# Fitting a minibinder to a winged helix-turn-helix regulator

A surface that mixes hydrophobic and charged side chains poses a double problem: a binder must cover the nonpolar groups while leaving the polar ones either paired or in water. The target here, a bacterial winged helix-turn-helix transcriptional regulator, presented such a surface to a 70-residue helical minibinder.

Target sequence: MQFHQTVNHLLSRVATAHRSRIEKRLAAIGIHSGQLAILFELWKTDGRRQVDLASELRLAPPTINKTLTGMIDLGLVTRERLEDDARSTRIFLTDAGEQMRQVIEAEWLEIEEEMLTALTETERLILFDLLTKLKHFYFGTEPEE

Starting binder: SLRELFDELLDEADEVIRAMGPGDPFANFMARVIRRVRKAGRSASDPEEQVRLGYRLLRSIADIARRRAQ

A model of the two together, with the target as the first chain:
């Protein structure tokens, strides 16, 4: 079996190409991956402490501060200090940040459907099942999201 | 033409955005998105993809505007 005919190679090639397509599509609407990661966390739980977001996303303090400043400039989030301690700074979605969920989800689903046109309906179901099994292999069994 | 339809979809999206009022943070952000998409569409190699993007943007913006009018 040649190197390029392995599951390792195919998975690497497909994952890289797909990630690049997602990044390009979201950049077209002005959202880069760092901003998206923060939005995902806030859509789950609004009003998170900036330090907790940095920890969850494994971002250095200067990096998350720069990203949040950009998001504030775009009108997607606000920053609120409840005390004179900067560690109590919390990040809240604006209405624009909340509504962007619908816009981004529309792109997310379109990108997925574009890829899945290469597959029959049966193959789509098999693919999802196989990827779920591999997810459990790498991350263990977790509650349904 | 597909380019004319694309421009019409974005023009309609701009109208919905303007109706939300000056200073609306969502409207301001989406106005920037529409400008970016229109500029990129001028050199796009797939006009049908651009029309579908314009339609998705207009649909999302229109849905949001309708809910906010409630």
């Amino acid at each position: 079996m040649q190197f390029h005919q392995t599951v390792n190679h195919l998975l690497s090639r497909v994952a890289t190409a797909h990630r690049s397509r997602i990044e390009k599509r979201l950049a077209a609407i002005g959202i880069h991956s760092g901003q998206l990661a923060i939005l995902f966390e806030l859509w789950k739980t609004d009003g998170r402490r900036q330090v907790d977001l940095a920890s969850e996303l494994r971002l250095a303090p200067p990096t998350i501060n720069k990203t949040l400043t950009g998001m504030i400039d775009l009108g997607l989030v606000t920053r609120e200090r409840l005390e004179d301690d900067a560690r109590s700074t919390r990040i809240f979605l604006t209405d624009a940040g909340e509504q962007m969920r619908q816009v981004i989800e529309a792109e997310w689903l379109e990108i997925e459907e574009e890829m899945l046109t290469a597959l029959t309906e049966t193959e789509r179901l098999i693919l999802f099942d196989l990827l779920t099994k591999l997810k459990h292999f790498y991350f263990g069994t977790e509650p349904e999201e | 033409s597909l380019r004319e339809l694309f421009d019409e979809l974005l023009d309609e999206a701009d109208e919905v955005i303007r109706a939300m009022g000056p200073g609306d943070p969502f409207a301001n952000f989406m106005a920037r998105v529409i400008r970016r998409v229109r500029k990129a569409g001028r050199s796009a190699s797939d006009p049908e993809e651009q029309v579908r993007l314009g339609y998705r943007l207009l649909r999302s913006i229109a849905d949001i505007a309708r809910r906010r009018a409630q």

All structures and effects were computed, and none was measured experimentally.

## Step 1: L53A/R67K

In the binder's third helix, Leu53 grazed target Glu107, and Arg67 hydrogen-bonded to target Gln102. According to the prediction, L53A/R67K made the binder worse at holding the target. No reliable pose emerged to show which mutation was responsible, and both were dropped.

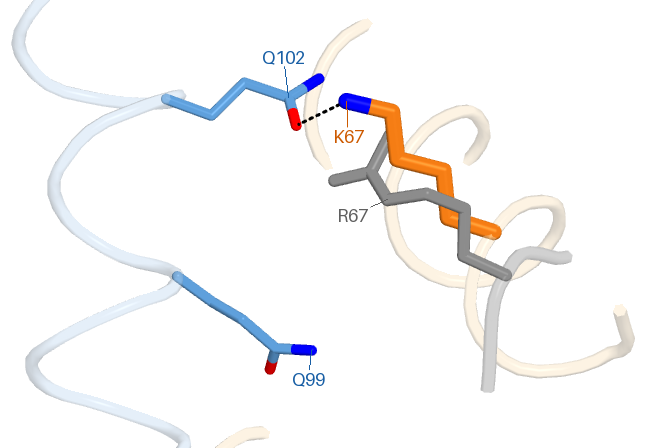
R67K near target Gln99 and Gln102, with the old side chain gray, the new one orange and target residues blue. These views use one predicted model apiece and draw its polar contacts as dashes; a bond that most other predictions lack is treated as absent in the text.

## Step 2: P25E

Pro25, in the binder's second helix, lightly touched target Gly75 and Ala96. The P25E variant underperformed the running best in the calculation and was set aside. Its placement was too uncertain to explain the loss.

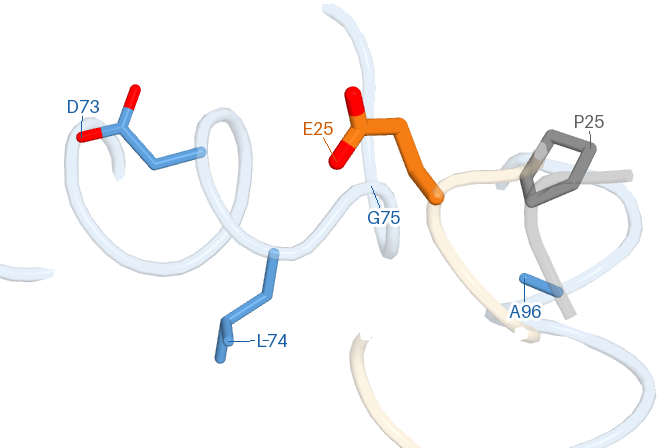
P25E beside target Asp73, Leu74, Gly75 and Ala96.

## Step 3: R56Y/L57I

Binder Arg56 formed salt bridges with target Glu107 and Glu110, while Leu57 brushed target Val103. Carrying R56Y/L57I, the binder formed a far weaker predicted interaction than the running best. The rejected variant had no dependable pose, but tyrosine cannot replace a positive charge, making the lost bridges a plausible cause.

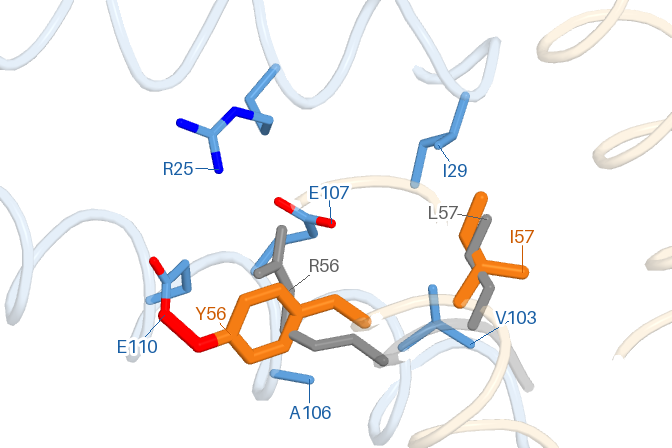
R56Y/L57I with target Val103, Glu107 and Glu110.

## Step 4: D63Y

Binder Asp63 hydrogen-bonded to target Gln102. D63Y greatly destabilized the modelled complex and was discarded. New contacts could not be assigned, although a bulky ring probably could not reproduce the short carboxylate's bonding geometry.

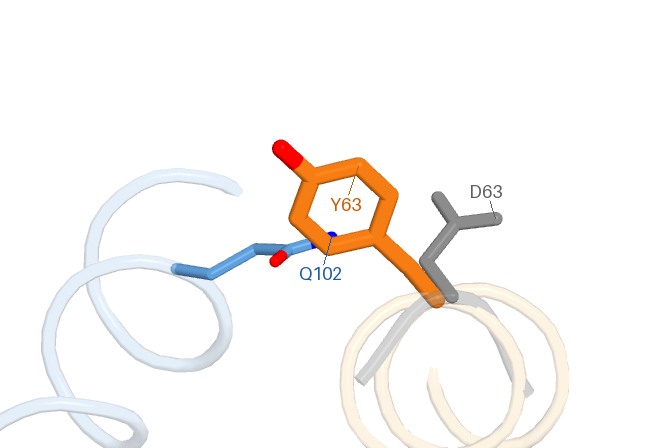
D63Y, laid onto the earlier design's pose, near target Gln102.

## Step 5: P25E/L53F/G54A

Binder Pro25 and Leu53 made only marginal contacts, and Gly54 had no steady partner. P25E/L53F/G54A was predicted to be favorable and became the running best.

Glu25 packed against target Thr94 and hydrogen-bonded to the backbone of target Asp95, while Phe53 lay against target Ala28, Ile29 and Glu107. Elsewhere, binder Phe26 reached target Val103, and binder Arg32 bonded to the backbone of target Leu74. The larger ring at position 53 may have filled vacant space, while Ala54, still without a partner, may have steadied its helix. Because P25E alone had hurt, its effect apparently depended on, or was outweighed by, its companions.

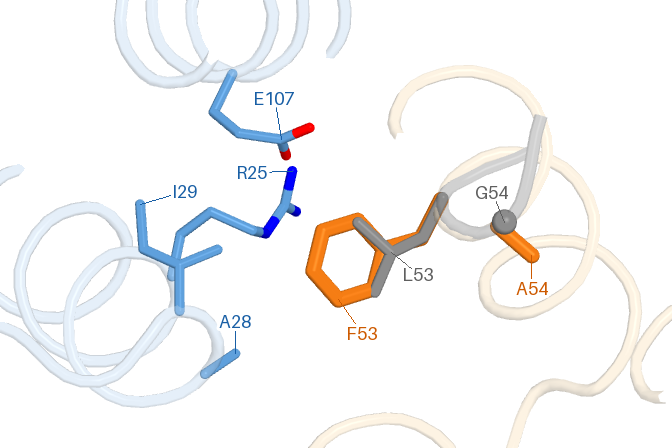
L53F/G54A with target Arg25, Ala28, Ile29 and Glu107.

## Step 6: D24E/E25Q/I64Q

The binder's loop residue Asp24 sat near the like-charged target Asp95, whose backbone bonded to binder Glu25. Binder Ile64 rested against target Gln99 and Gln102. With D24E/E25Q/I64Q, the design fell far below the running best in the prediction. It could not be placed reliably, so lost nonpolar packing at position 64 was only one possible cause.

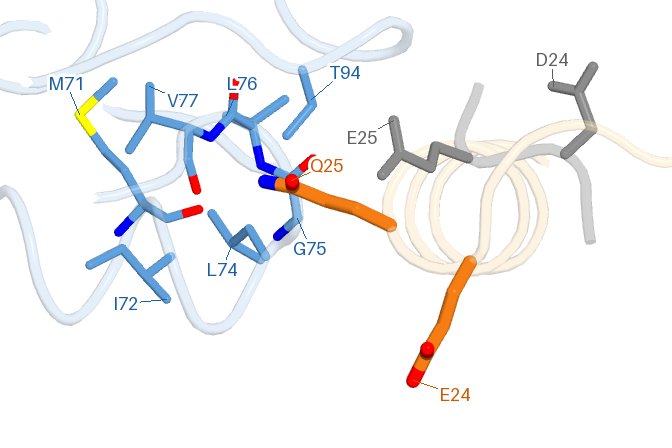
D24E/E25Q, superimposed on the earlier design's pose, near target Leu74, Gly75 and Thr94.

## Step 7: R67Y

Binder Arg67 now hydrogen-bonded to both Gln99 and Gln102 of the target. R67Y was predicted to make the binder far worse at holding the target and was not kept. No trustworthy pose resulted, but tyrosine presumably lacked the flexible reach and multiple donors needed to serve both amides.

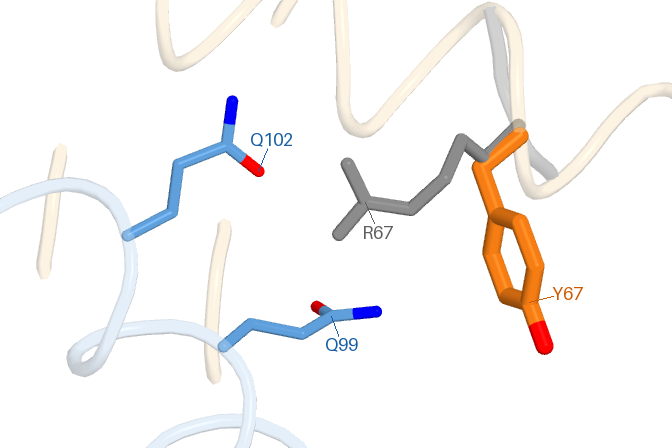
R67Y beside target Gln99 and Gln102.

## Step 8: D24N/E25R/V33L

Binder Asp24 lay near target Asp95, Glu25 engaged target Thr94 and Asp95, and Val33 met target Ile29. D24N/E25R/V33L underperformed the running best in the model.

Asn24 removed a repulsion and Leu33 still met target Ile29. However, the binder's new Arg25 kept only the packing against target Thr94, and binder Arg36 left target Gly30. Losing the backbone hydrogen bond may have outweighed the charge relief.

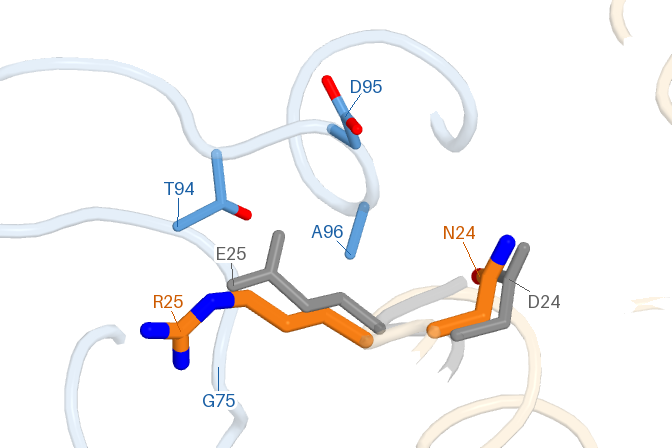
D24N/E25R with target Gly75, Thr94, Asp95 and Ala96.

## Step 9: A40N/I61M

Neither Ala40 nor Ile61 of the binder touched the target steadily. Carrying A40N/I61M, the binder formed a stronger predicted interaction and became the running best.

The new residues also lacked steady contacts, although binder Phe26 gained target Met100 and binder Arg36 lost target Gly30. The contacts did not clearly explain the gain, which may have been indirect.

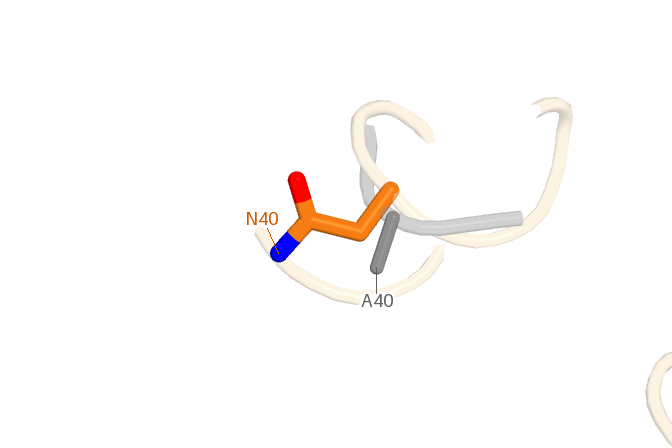
A40N, with no target residue close enough to draw.

## Step 10: V37Y/R59D/I64R

Binder Val37 skimmed target Ala28, Arg59 had no lasting contact, and Ile64 leaned on target Gln99 and Gln102. V37Y/R59D/I64R severely destabilized the computed complex and was rejected. Without a credible pose, crowding by the larger side chains could not be distinguished from the effects of altered charge.

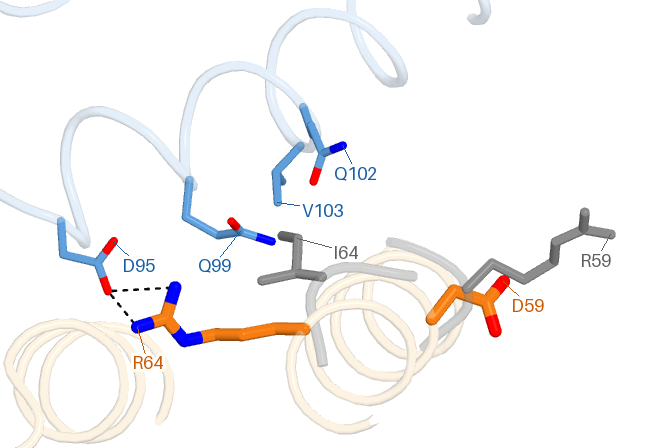
R59D/I64R with target Asp95, Gln99, Gln102 and Val103.

## Step 11: R56S

Binder Arg56 bridged target Glu107 and Glu110, despite lying near the positive target Arg25. R56S was computed to be unfavorable and was dropped.

Ser56 hydrogen-bonded to target Glu107, binder Arg52 gained a salt bridge to target Glu114, and binder Phe53 reached target Arg25. These additions apparently did not repay the loss of arginine's paired bridges.

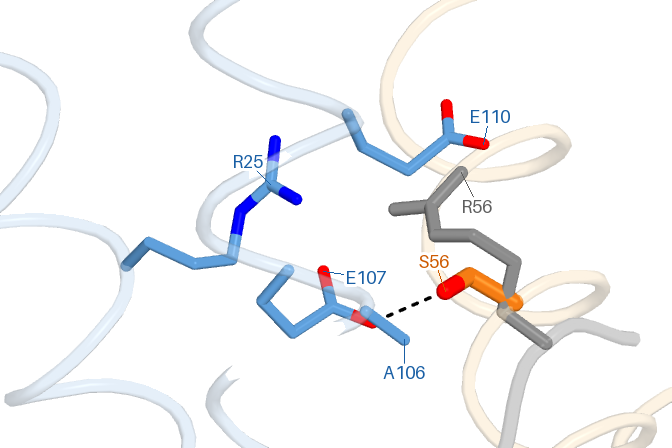
R56S among target Arg25, Ala106, Glu107 and Glu110.

## Step 12: E49Q

Binder Glu49 formed a salt bridge with target Arg25 but also lay near target Glu114. With E49Q, the binder performed about like the running best in the prediction, and glutamate was retained. Gln49 scarcely reached either residue, suggesting that removing an attraction and a repulsion together roughly cancelled out.

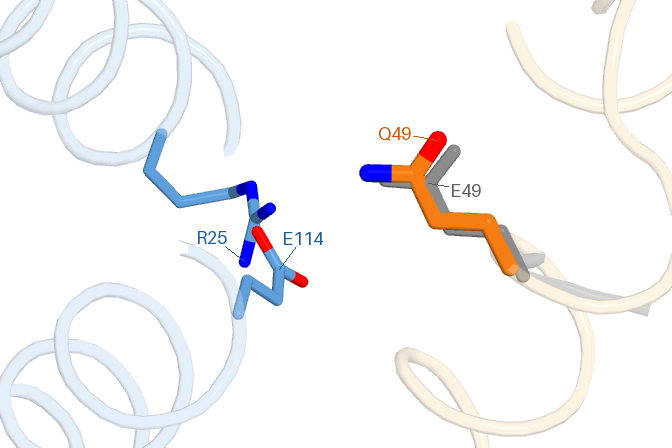
E49Q near target Arg25 and Glu114.

## Step 13: E25K/R68L

Binder Glu25 and Arg68 both held target Asp95, through a backbone hydrogen bond and a salt bridge respectively. According to the prediction, E25K/R68L made the binder far worse at holding the target, and the pair was discarded.

Lys25 only brushed target Asp73, Leu74 and Gly75, and Leu68 grazed target Gln99. Losing both links to Asp95 probably mattered more than the accompanying relief of its repulsion with binder Asp24.

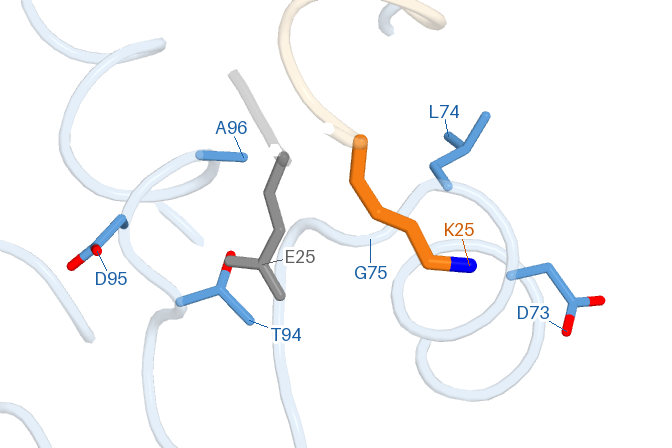
E25K with target Asp73, Leu74, Gly75, Thr94 and Asp95.

## Step 14: F29V

Binder Phe29 sat against a hydrophobic patch of target Ile31, Leu74, Leu76 and Met100. F29V outperformed the running best in the calculation and was carried forward.

Val29 kept target Leu76 and Met100 and added Ala96, while binder Arg36 regained target Gly30. The smaller side chain may have let the second helix settle more comfortably, so that fit counted for more than bulk.

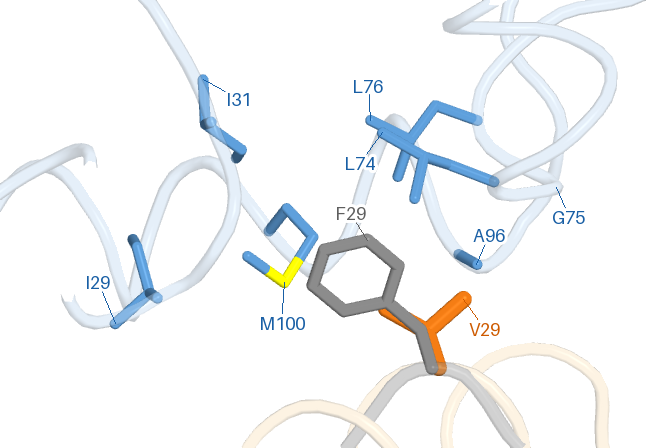
F29V with target Ile31, Leu74, Leu76, Ala96 and Met100.

## Step 15: V33M/F53L

Binder Val33 and Phe53 shared target Ile29, and the ring also covered target Ala28 and Glu107. Carrying V33M/F53L, the binder formed a far weaker modelled interaction than the running best.

Met33 moved to target Ile31 and Met100, and Leu53 kept only target Ile29, which binder Val37 now also met. Binder Glu25 lost its backbone bond, while Phe26 and Val29 lost target Val103 and Met100 respectively. Adding bulk to one helix while trimming the other may have shifted the interface.

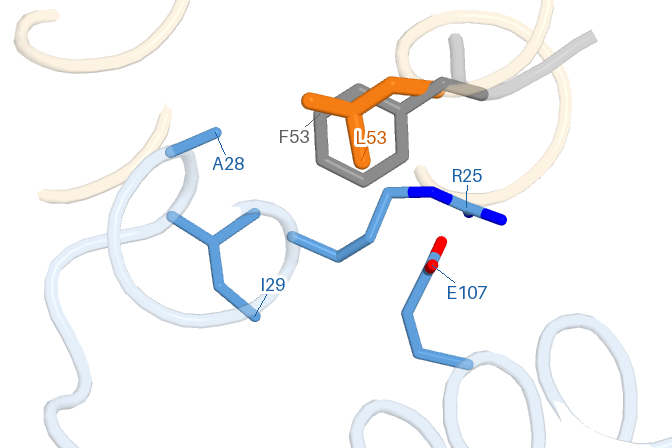
F53L beside target Arg25, Ala28, Ile29 and Glu107.

## Step 16: V37A/A62V/R67Q

Binder Val37 just reached target Ala28, Ala62 had no steady partner, and Arg67 bonded to target Gln99 and Gln102. V37A/A62V/R67Q greatly destabilized the predicted complex and was rejected. Its pose was unresolved, although the other replacements of Arg67 made that mutation the leading suspect.

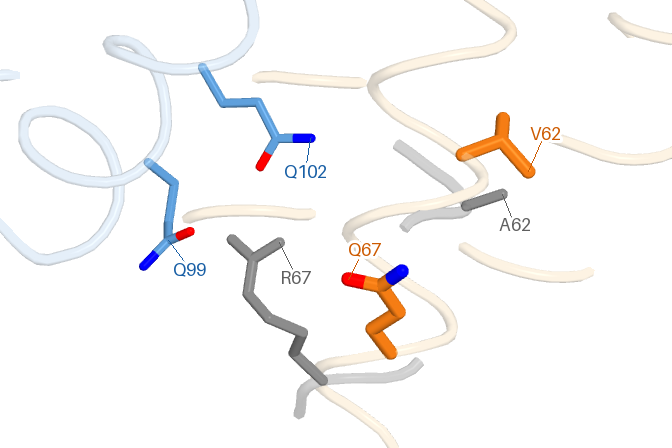
A62V/R67Q, overlaid on the earlier design's pose, near target Gln99 and Gln102.

## Step 17: R56S/L57I

Binder Arg56 still bridged target Glu107 and Glu110, and Leu57 lightly touched target Ile29 and Val103. R56S/L57I was predicted to be strongly unfavorable and was not kept.

Ser56 hydrogen-bonded to target Glu107, which Ile57 only grazed, and binder Met30 gained target Val103. The missing bridges probably hurt again. L57I may have deepened the loss, though the running best had changed since step 11.

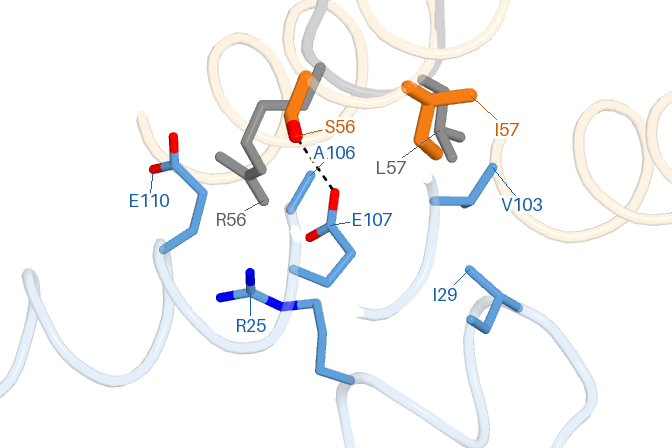
R56S/L57I with target Ile29, Val103, Glu107 and Glu110.

## Step 18: L57I/I64V

Binder Leu57 skimmed target Ile29 and Val103, while Ile64 lay against target Gln99 and Gln102. With L57I/I64V, the binder underperformed the running best in the prediction.

Val64 retained both glutamines and binder Met30 gained target Val103, but Ile57 had no steady contact. Either branching nearer the backbone at position 57 or a smaller nonpolar surface at 64 could have been responsible.

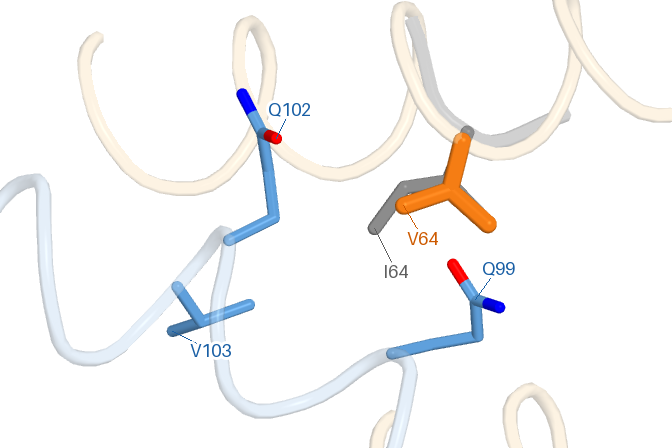
I64V near target Gln99, Gln102 and Val103.

## The resulting design

The overall best came from step 14 and carried P25E/F29V/A40N/L53F/G54A/I61M. It ranked far above the start, with a confidently predicted interface.

Final binder: SLRELFDELLDEADEVIRAMGPGDEFANVMARVIRRVRKNGRSASDPEEQVRFAYRLLRSMADIARRRAQ

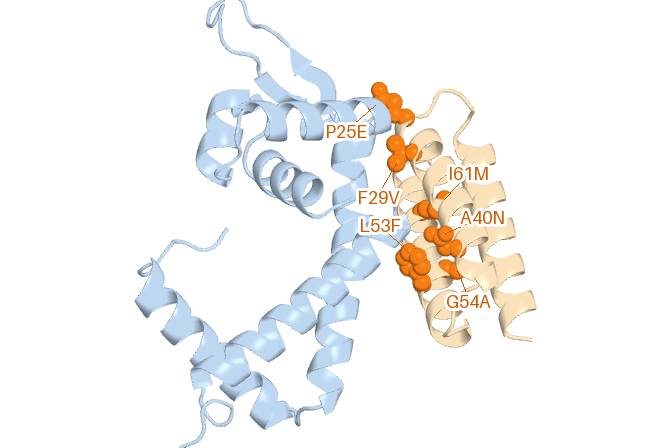
The final complex, with the target pale blue, the binder pale orange and side chains that differ from the start as orange spheres.

## What this target wants from a binder

The predictions favored nonpolar side chains sized to their sites. On the binder's second helix, valine beat phenylalanine at position 29 against target Leu76, Ala96 and Met100, flanked by binder Phe26 and Val33. On the third, the best designs placed Phe53 over target Ala28 and Ile29, and Ile64 against target Gln99 and Gln102.

Among polar contacts, single mutations supported binder Arg56 for target Glu107 and Glu110, Asp63 for target Gln102, and Arg67 for both target glutamines. Binder Glu25 and Arg68 held target Asp95, although their support came only from combined mutations.

The predictions disfavored tyrosine at binder positions 63 and 67, removing the positive charge at 56, and combinations that gave up the links to target Asp95. Even conservative changes deserved caution: L57I was never tested alone, but every variant carrying it ranked lower.